# Side-chain preferences of a nanobody designed against an α-galactosidase A domain protein

The target was an alpha galactosidase A C-terminal beta-sandwich domain-containing protein from Pancrustacea, possibly a single domain of it.

Target sequence: MDNTCMYSSNLCLRLIIGNFGLSYEQCKTQMAIWAILAAPLLMSVDLRTIKPEYKAILQNRKIIAVDQDPLGIQGRRIYKHKGIEIWSRPITPLFQNYFSYAIAFVNRRTDGTPSDVAVTLKELGLTSPTGYRVEDLYEDVDYGVLSPQTKIKVKVNPSGVVILRADVQPDFPRRVPYYTTPKTVFNPLHQVFRIRNNNGFSTR

Starting nanobody (VHH), 113 residues: DVQLQASGGGSVQAGGSLRLSCVASQNIDGVDEYGWYRQVPGSQRERVALIHGNIILYAGSVEGRFTISRDNAKNSIYLQMNNLKPEDSAVYYCRAKAGGSYWGQGTQVTVSS

The predicted pose of the binder on its target:
Amino acid sequence: MDNTCMYSSNLCLRLIIGNFGLSYEQCKTQMAIWAILAAPLLMSVDLRTIKPEYKAILQNRKIIAVDQDPLGIQGRRIYKHKGIEIWSRPITPLFQNYFSYAIAFVNRRTDGTPSDVAVTLKELGLTSPTGYRVEDLYEDVDYGVLSPQTKIKVKVNPSGVVILRADVQPDFPRRVPYYTTPKTVFNPLHQVFRIRNNNGFSTR
Amino acid sequence: DVQLQASGGGSVQAGGSLRLSCVASQNIDGVDEYGWYRQVPGSQRERVALIHGNIILYAGSVEGRFTISRDNAKNSIYLQMNNLKPEDSAVYYCRAKAGGSYWGQGTQVTVSS
């Protein structure tokens, strides 16, 4: 089975419908790229015989929310070098002229060691001075509000993916924190920990 | 009842290196985040480095110079600090988060020009 079709818009959906000839990591990668490309999900055949771990990938509500984002803007690959790819999709919410983003880090290498990908949010195109609330959508980890100057180092398994959601922060998020538990949206310590100094680093 | 012991601070000239260590007195169930923080008198405590999930974060001011690492067998986390600057002078605290937070007592780092 040739996986090169994963990068051609909707052609990769046929591989998922039939039954995966893909590893668990490759399935995670395909689902993340679907969401970035705004590909139709769940409109395919119901596969009630799919293994539970693969079914959990397809039912990930946070990634589905990215796929079904109301802006309908399709994402694209913004970086490719030596088996590492970075994909980006503008999504809601918006603040002024700044989008929120879904960012996927993909490791096409299969040599068995995870790759470290180091970037600033600014290098990903995330430039709002109010910062971005960043969340890992598979691991369900909320990193709080990060500035454009923040450098992140992302560990990506062979054939795998890390997909993040970076929600641009206004003066006030669209959802009021007092409505939900404070630990999920606002942490007073994170407001204090907002980083200011960066070294203006440019990457090579 | 669980205690974090931070050590490895000291005085060093600018450009030098230090390695901070933080050892937990016993295994802490459910730790999902480890970090190093620093505080200069009169200022709020700031995050220097963090390990959580698939991501390591560094403050921009220490990027490329500091490295956080973990040794689970020794219940320890480390902060390797290279090319130290006078602005890095502070009390450094380690933290382990498992629902609530466990903090070390701090270790002083002083960098002279």

The site lay mostly on β-strands, comprising target residues Asp136, Val141 to Tyr143, Leu146, Lys151 to Lys155, Val162 and Leu164, together with Glu139, Gln149 and Thr150 in loops. Residues are numbered sequentially along each chain, without an antibody numbering scheme. All structures and outcomes here were computed, and no affinity was measured. Each design was built on, and compared with, the best one so far, termed the baseline. The first baseline was the starting nanobody, which could not be placed on the target with confidence.

## The CDR2 and CDR3 loops

The first design carried Ile55→Val + Ile56→Leu in the binder's CDR2, where neither isoleucine had contacts that could be assigned. On a first assessment, the pair seemed to hurt predicted binding, and it was not kept. The placement remained uncertain, so no contacts could explain the decline.

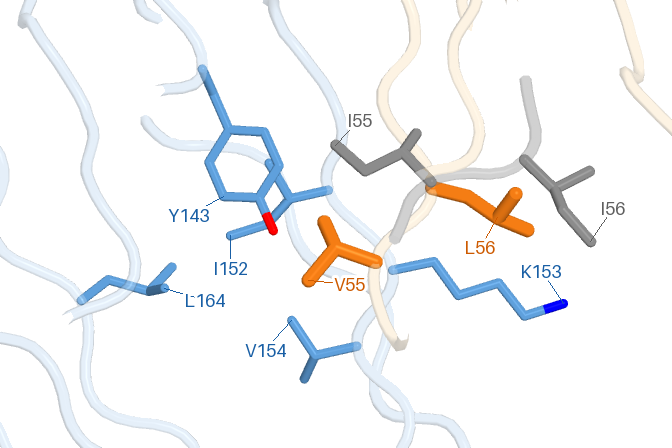
Ile55→Val + Ile56→Leu near target Tyr143, Ile152, Lys153, Val154 and Leu164, with old side chains in gray, new ones in orange and target residues in blue. Here and below, any dashes link polar atoms that lie close in one sampled model; the discussion ignores those that don't recur across predictions.

The next design combined Ile56→Gln in CDR2 with Gly100→Asn in CDR3, again at positions without known partners. Relative to the baseline, it was predicted to be a far better binder, and both substitutions were carried forward. A defined complex emerged, in which Gln56 lay against target Lys153 and formed a backbone-to-backbone hydrogen bond with it. Asn100 made no lasting contact. This pointed toward Gln56, although the comparison could not separate the two substitutions.

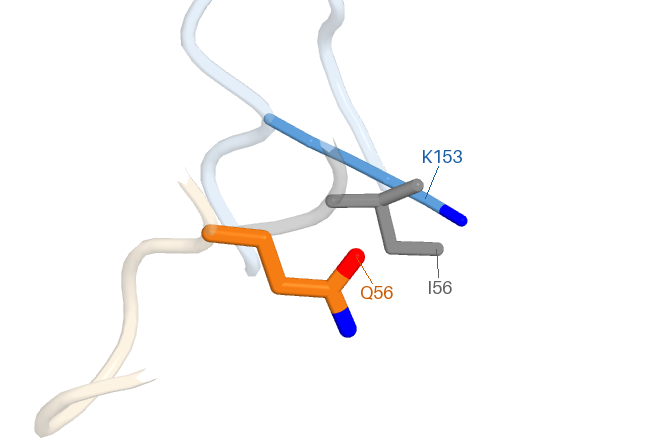
Ile56→Gln beside target Lys153.

Gly99→Asp placed a negative charge at a CDR3 position that had no consistent contact with the target. The model suggested that affinity stayed about where it was, and Gly99 was retained. The binder shifted its position, but Asp99 also found no stable partner, which probably left its charge with little to contribute.

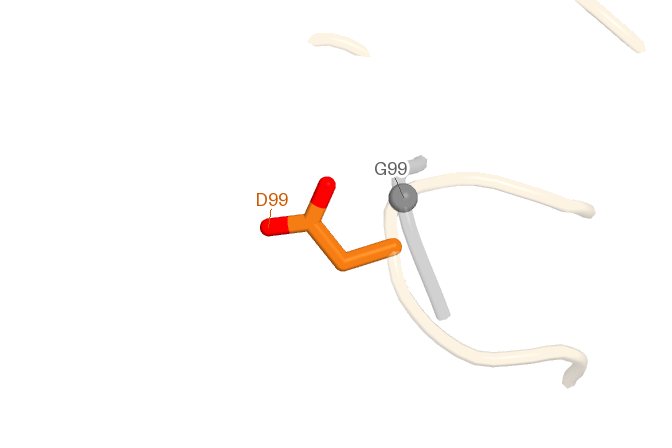
Gly99→Asp, with the old binder overlaid on the new pose and no target residue near enough to be drawn.

## CDR2 along the target's Lys151–Lys155 strand

Ile55→Leu altered a binder side chain that rested on target Tyr143, Ile152, Val154 and Leu164. It appeared to help predicted binding greatly, and this design became the baseline. The pose shifted, yet Leu55 touched the same residues, so the identity of its partners did not explain the gain. Leucine branches one carbon farther from the backbone than isoleucine, and that shape may have fitted this hydrophobic patch more closely.

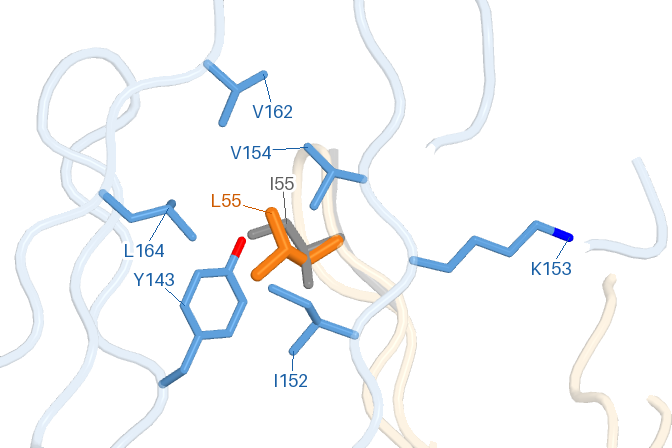
Ile55→Leu among target Tyr143, Ile152, Val154 and Leu164.

Leu57→Ala + Tyr58→Thr shortened two neighbouring binder residues. Leu57 had packed against target Tyr143, Leu146 and Ile152, while Tyr58 had hydrogen-bonded to target Lys151, backbone to backbone. Against the baseline, the design was computed to be a far poorer binder and was set aside. No reliable complex remained. Loss of the nonpolar surface of leucine was a plausible cause, but a contribution from Thr58 could not be excluded.

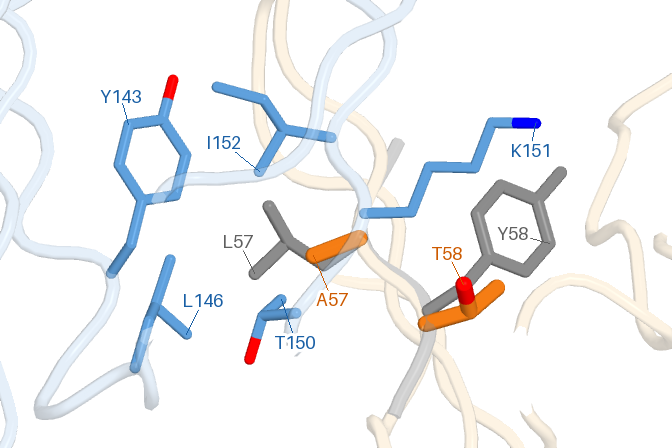
Leu57→Ala + Tyr58→Thr near target Tyr143, Leu146, Lys151 and Ile152.

Gln56→Ile restored the starting residue at the binder position that lay against target Lys153 and bonded to its backbone. The model put affinity lower than before, so Gln56 stayed. Ile56 preserved both interactions, and binder Arg47 even gained a hydrogen bond to the backbone of target Tyr143, leaving the decline unexplained by the contacts. A flexible polar side chain may simply have been a better neighbour for lysine. This reversal did show that glutamine had predicted value of its own, though it was not needed for a defined complex in this baseline.

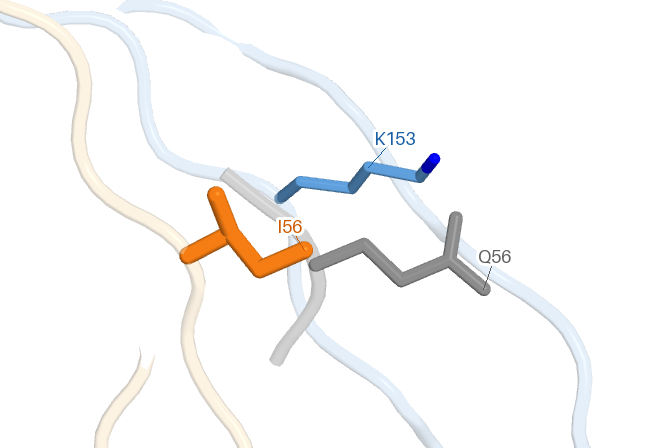
Gln56→Ile beside target Lys153.

Leu57→Pro replaced the binder leucine that covered target Tyr143, Leu146 and Ile152. Predicted binding suffered severely, and the substitution was dropped. The nanobody could no longer be positioned with confidence. Proline lacks both the reach of leucine and an amide hydrogen, and its ring restricts the backbone. It probably gave up hydrophobic packing while distorting the segment between binder residues 56 and 58, both of which had paired with the target's strand.

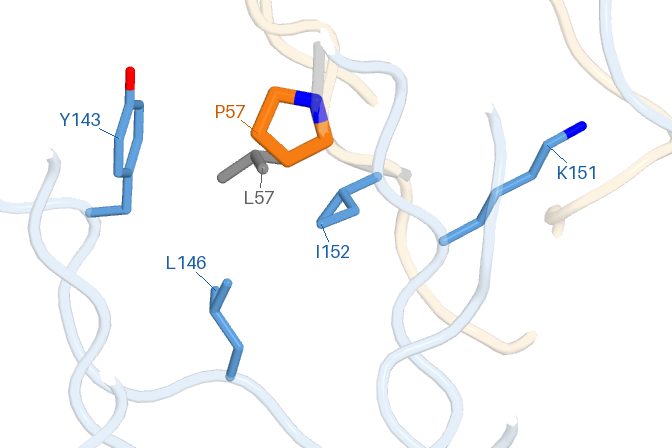
Leu57→Pro near target Tyr143, Leu146, Lys151 and Ile152.

## The Tyr143 patch and the margin at Val162

In Asn54→Gly + Leu57→Phe, one binder side chain was removed and another enlarged. Asn54 had touched target Val162 and formed a main-chain hydrogen bond with the backbone of Lys155, and Leu57 had sat on Tyr143, Leu146 and Ile152. Compared with the baseline, this was expected to be a much poorer binder, and it was not pursued. Its placement was unresolved. Glycine may have loosened the loop, or the rigid phenyl ring may have fitted badly, and the design could not distinguish these explanations.

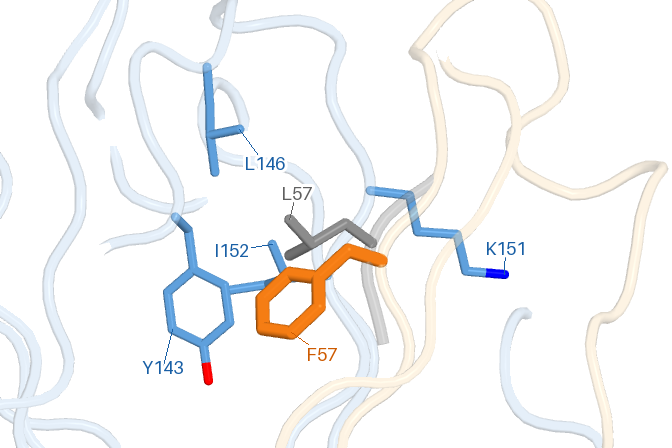
Leu57→Phe near target Tyr143, Leu146, Lys151 and Ile152.

Leu55→Gln introduced an amide where the binder met target Tyr143, Ile152, Val154 and Leu164. The model indicated a much lower affinity, and Leu55 was retained. No dependable pose was obtained. Because glutamine is close to leucine in size, polarity was the likelier cause: an amide buried among these side chains would shed water with little prospect of replacing its hydrogen bonds.

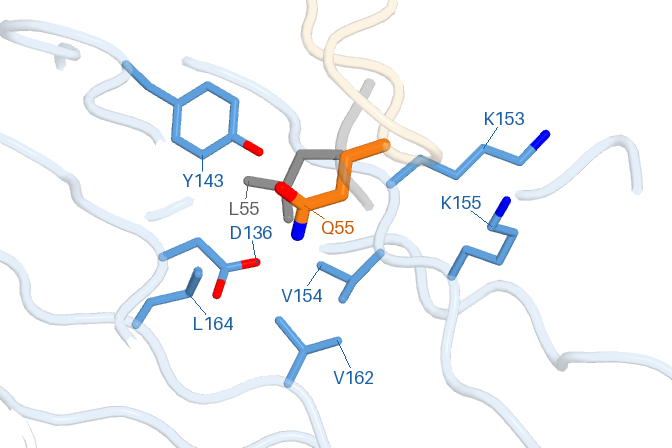
Leu55→Gln near target Tyr143, Val154, Val162 and Leu164.

Asn54→Leu exchanged a polar binder residue, which contacted target Val162 and the backbone of Lys155, for a hydrophobic one of similar size. The substitution seemed to do great harm to predicted binding and was discarded. The complex again became ill-defined. Despite the presence of Val162, this position lay near the charged target residues Asp136, Glu139 and Lys155, and a purely nonpolar side chain may have been unsuited to those surroundings.

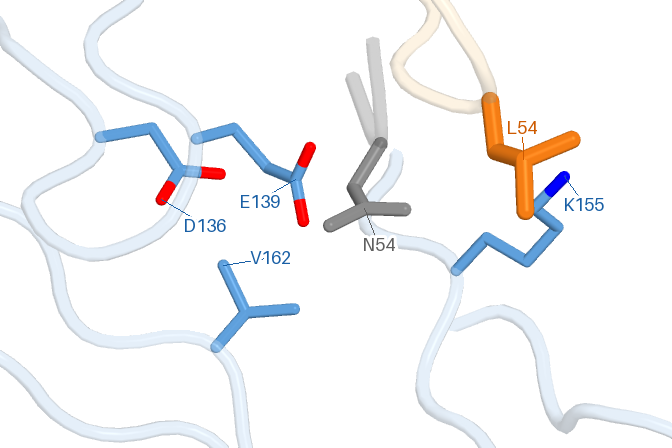
Asn54→Leu near target Asp136, Glu139, Lys155 and Val162.

Leu55→Trp + Tyr58→Leu changed both the binder residue on the patch of target Tyr143, Ile152, Val154 and Leu164 and the one paired with the backbone of Lys151. The result was predicted to bind far more weakly than the baseline, which stood. No convincing placement was found. The indole may have been too bulky to let the two backbones meet, although the simultaneous loss of the Tyr58 ring prevented a firm assignment.

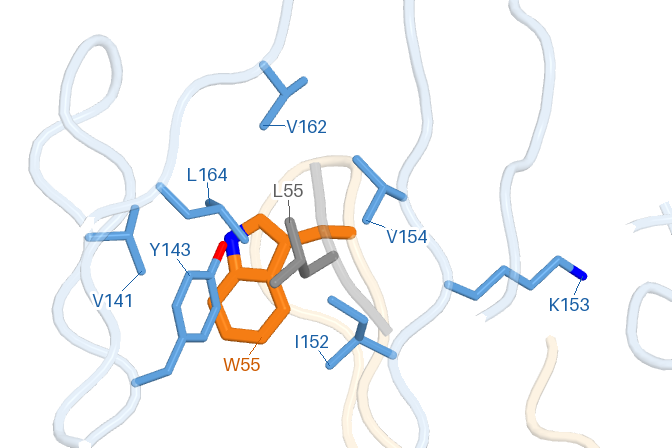
Leu55→Trp near target Tyr143, Ile152, Val154 and Leu164.

## The CDR2 face from Val141 to Lys151

His52→Lys concerned a binder residue that packed against target Val141 and Tyr143 and hydrogen-bonded to Tyr143 through its own backbone. According to the model, affinity was higher than before, and Lys52 entered the baseline. It kept those interactions and added a hydrogen bond to the backbone of target Asp142. The long aliphatic stem probably maintained the packing while bringing the amino group within reach of the backbone carbonyl. No salt bridge with the aspartate was seen.

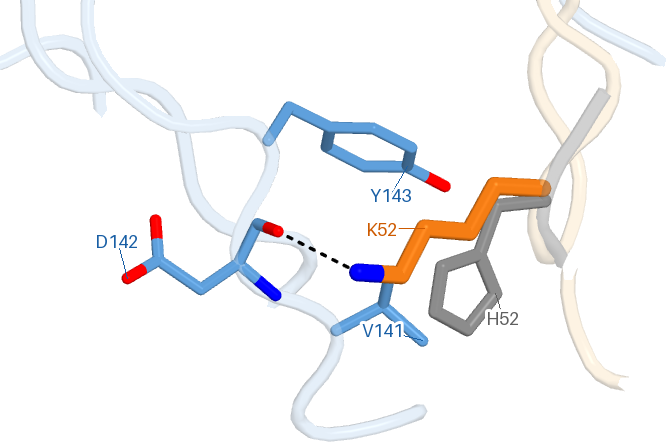
His52→Lys beside target Val141, Asp142 and Tyr143.

Leu55→Val + Gln56→Ile put β-branched residues at the binder positions facing, respectively, the hydrophobic patch and target Lys153. The pair appeared to weaken predicted binding sharply and was not adopted. A defined complex persisted, in which Ile56 kept the contacts with Lys153. Val55 still touched target Tyr143, Ile152 and Val154 but no longer reached Leu164. Ile56 alone had been less damaging in the previous baseline, suggesting that the shorter valine added to the loss by underfilling the patch.

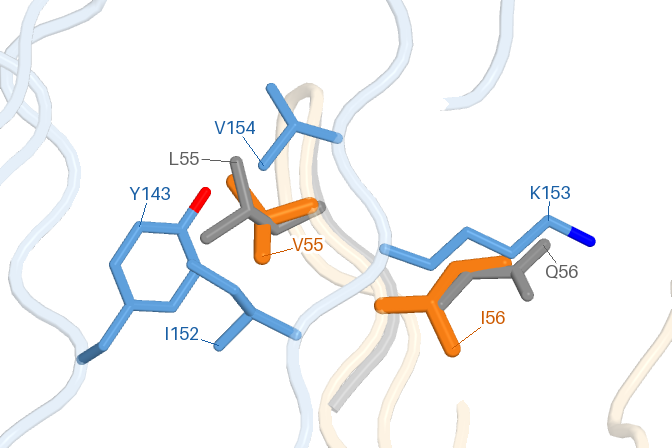
Leu55→Val + Gln56→Ile near target Tyr143, Ile152, Lys153 and Val154.

Leu57→Asn + Tyr58→Arg made the end of the binder segment more polar. Leu57 had contacted target Tyr143, Leu146 and Ile152, and Tyr58 in this baseline both leaned on Lys151 and bonded to its backbone. The design was modelled as a far poorer binder than the baseline and was rejected. It could not be docked reliably. Asparagine would have set an amide on a nonpolar surface, and arginine a positive charge beside a lysine, so either could have been responsible.

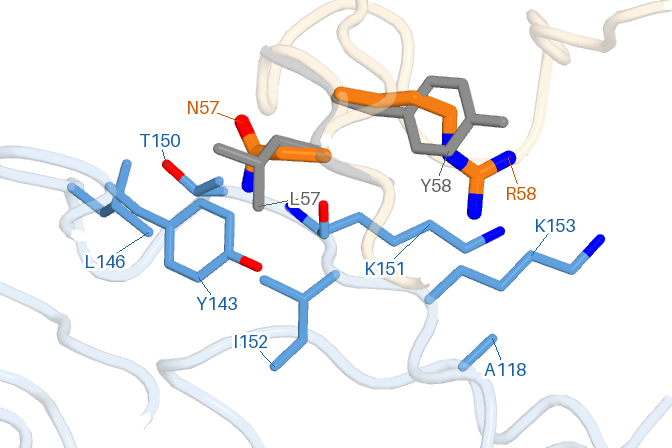
Leu57→Asn + Tyr58→Arg near target Tyr143, Leu146, Lys151 and Ile152.

Asn54→Arg lengthened the binder side chain next to target Val162 and Lys155. The model left affinity essentially unchanged, and Asn54 remained. Arg54 preserved the Val162 contact and the backbone pairing with Lys155. It also packed against target Glu139 and formed a salt bridge with it, hydrogen-bonded to Asn157, and bonded through its backbone to Tyr143. However, it approached the like charge of target Lys28, and this repulsion, with the cost of ordering a long side chain, may have offset the gains. Its tolerance, in contrast to leucine in an earlier baseline, was consistent with a preference for polarity.

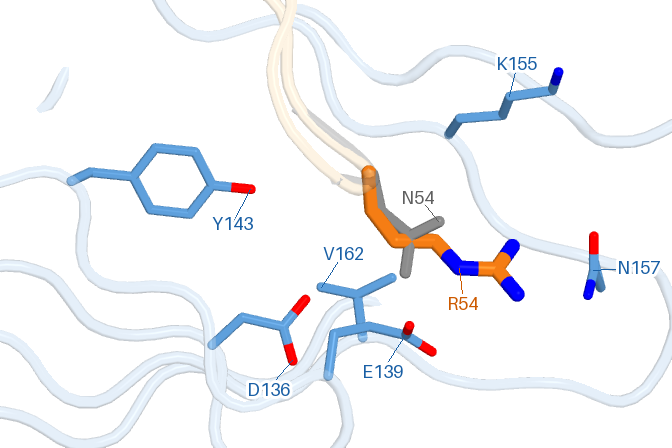
Asn54→Arg among target Glu139, Tyr143, Lys155, Asn157 and Val162.

Lys52→Arg + Leu55→Arg placed guanidinium groups at two binder positions. Lys52 had engaged target Val141, Asp142 and Tyr143, and Leu55 had rested on Tyr143, Ile152, Val154 and Leu164. Predicted binding fell steeply, and neither substitution was kept. The nanobody lost its defined placement. Burial of a charge at position 55 was the likelier cause, given the result with glutamine there, but Arg52 was never examined alone.

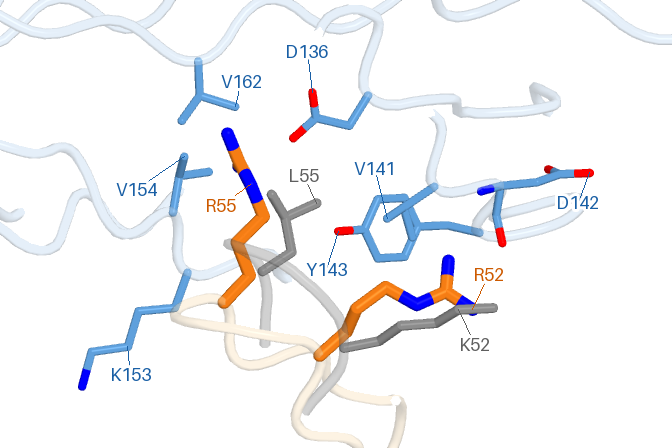
Lys52→Arg + Leu55→Arg near target Val141, Asp142, Tyr143 and Val154.

## The interface as a whole

The best design carried His52→Lys + Ile55→Leu + Ile56→Gln + Gly100→Asn. It was predicted to bind far better than the starting nanobody, with a confidently modelled interface.

Final sequence: DVQLQASGGGSVQAGGSLRLSCVASQNIDGVDEYGWYRQVPGSQRERVALIKGNLQLYAGSVEGRFTISRDNAKNSIYLQMNNLKPEDSAVYYCRAKAGNSYWGQGTQVTVSS

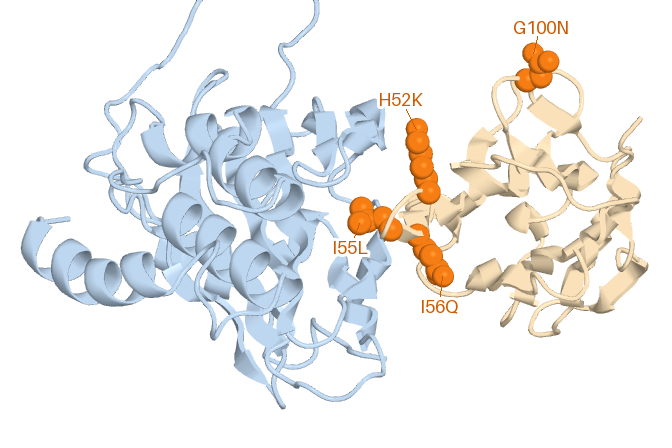
The final complex, with the target in pale blue, the binder in pale orange and the side chains that differ from the start as orange spheres.

The predictions favored a CDR2 that extended the target's sheet, with the backbones of binder residues 54, 56 and 58 bonded to target Lys155, Lys153 and Lys151. Between them, Leu55 and Leu57 covered the hydrophobic surface around target Tyr143 and Ile152. Leucine was preferred at 55, where it reached Leu164 and outperformed isoleucine and glutamine, and designs with valine, tryptophan or arginine there also fared poorly. Every design that replaced Leu57 or Tyr58 was predicted to be far weaker, although only Pro57 was tested in isolation.

Around this core, the predictions favored polar side chains: lysine at 52 to reach the backbone of target Asp142, asparagine or arginine at 54, and glutamine over isoleucine at 56. CDR3 positions 99 and 100 showed no persistent contact, and the value of Asn100 remained undetermined. The changes that the predictions most clearly advised against were a polar group on the hydrophobic patch, leucine at 54, and proline within the paired strand.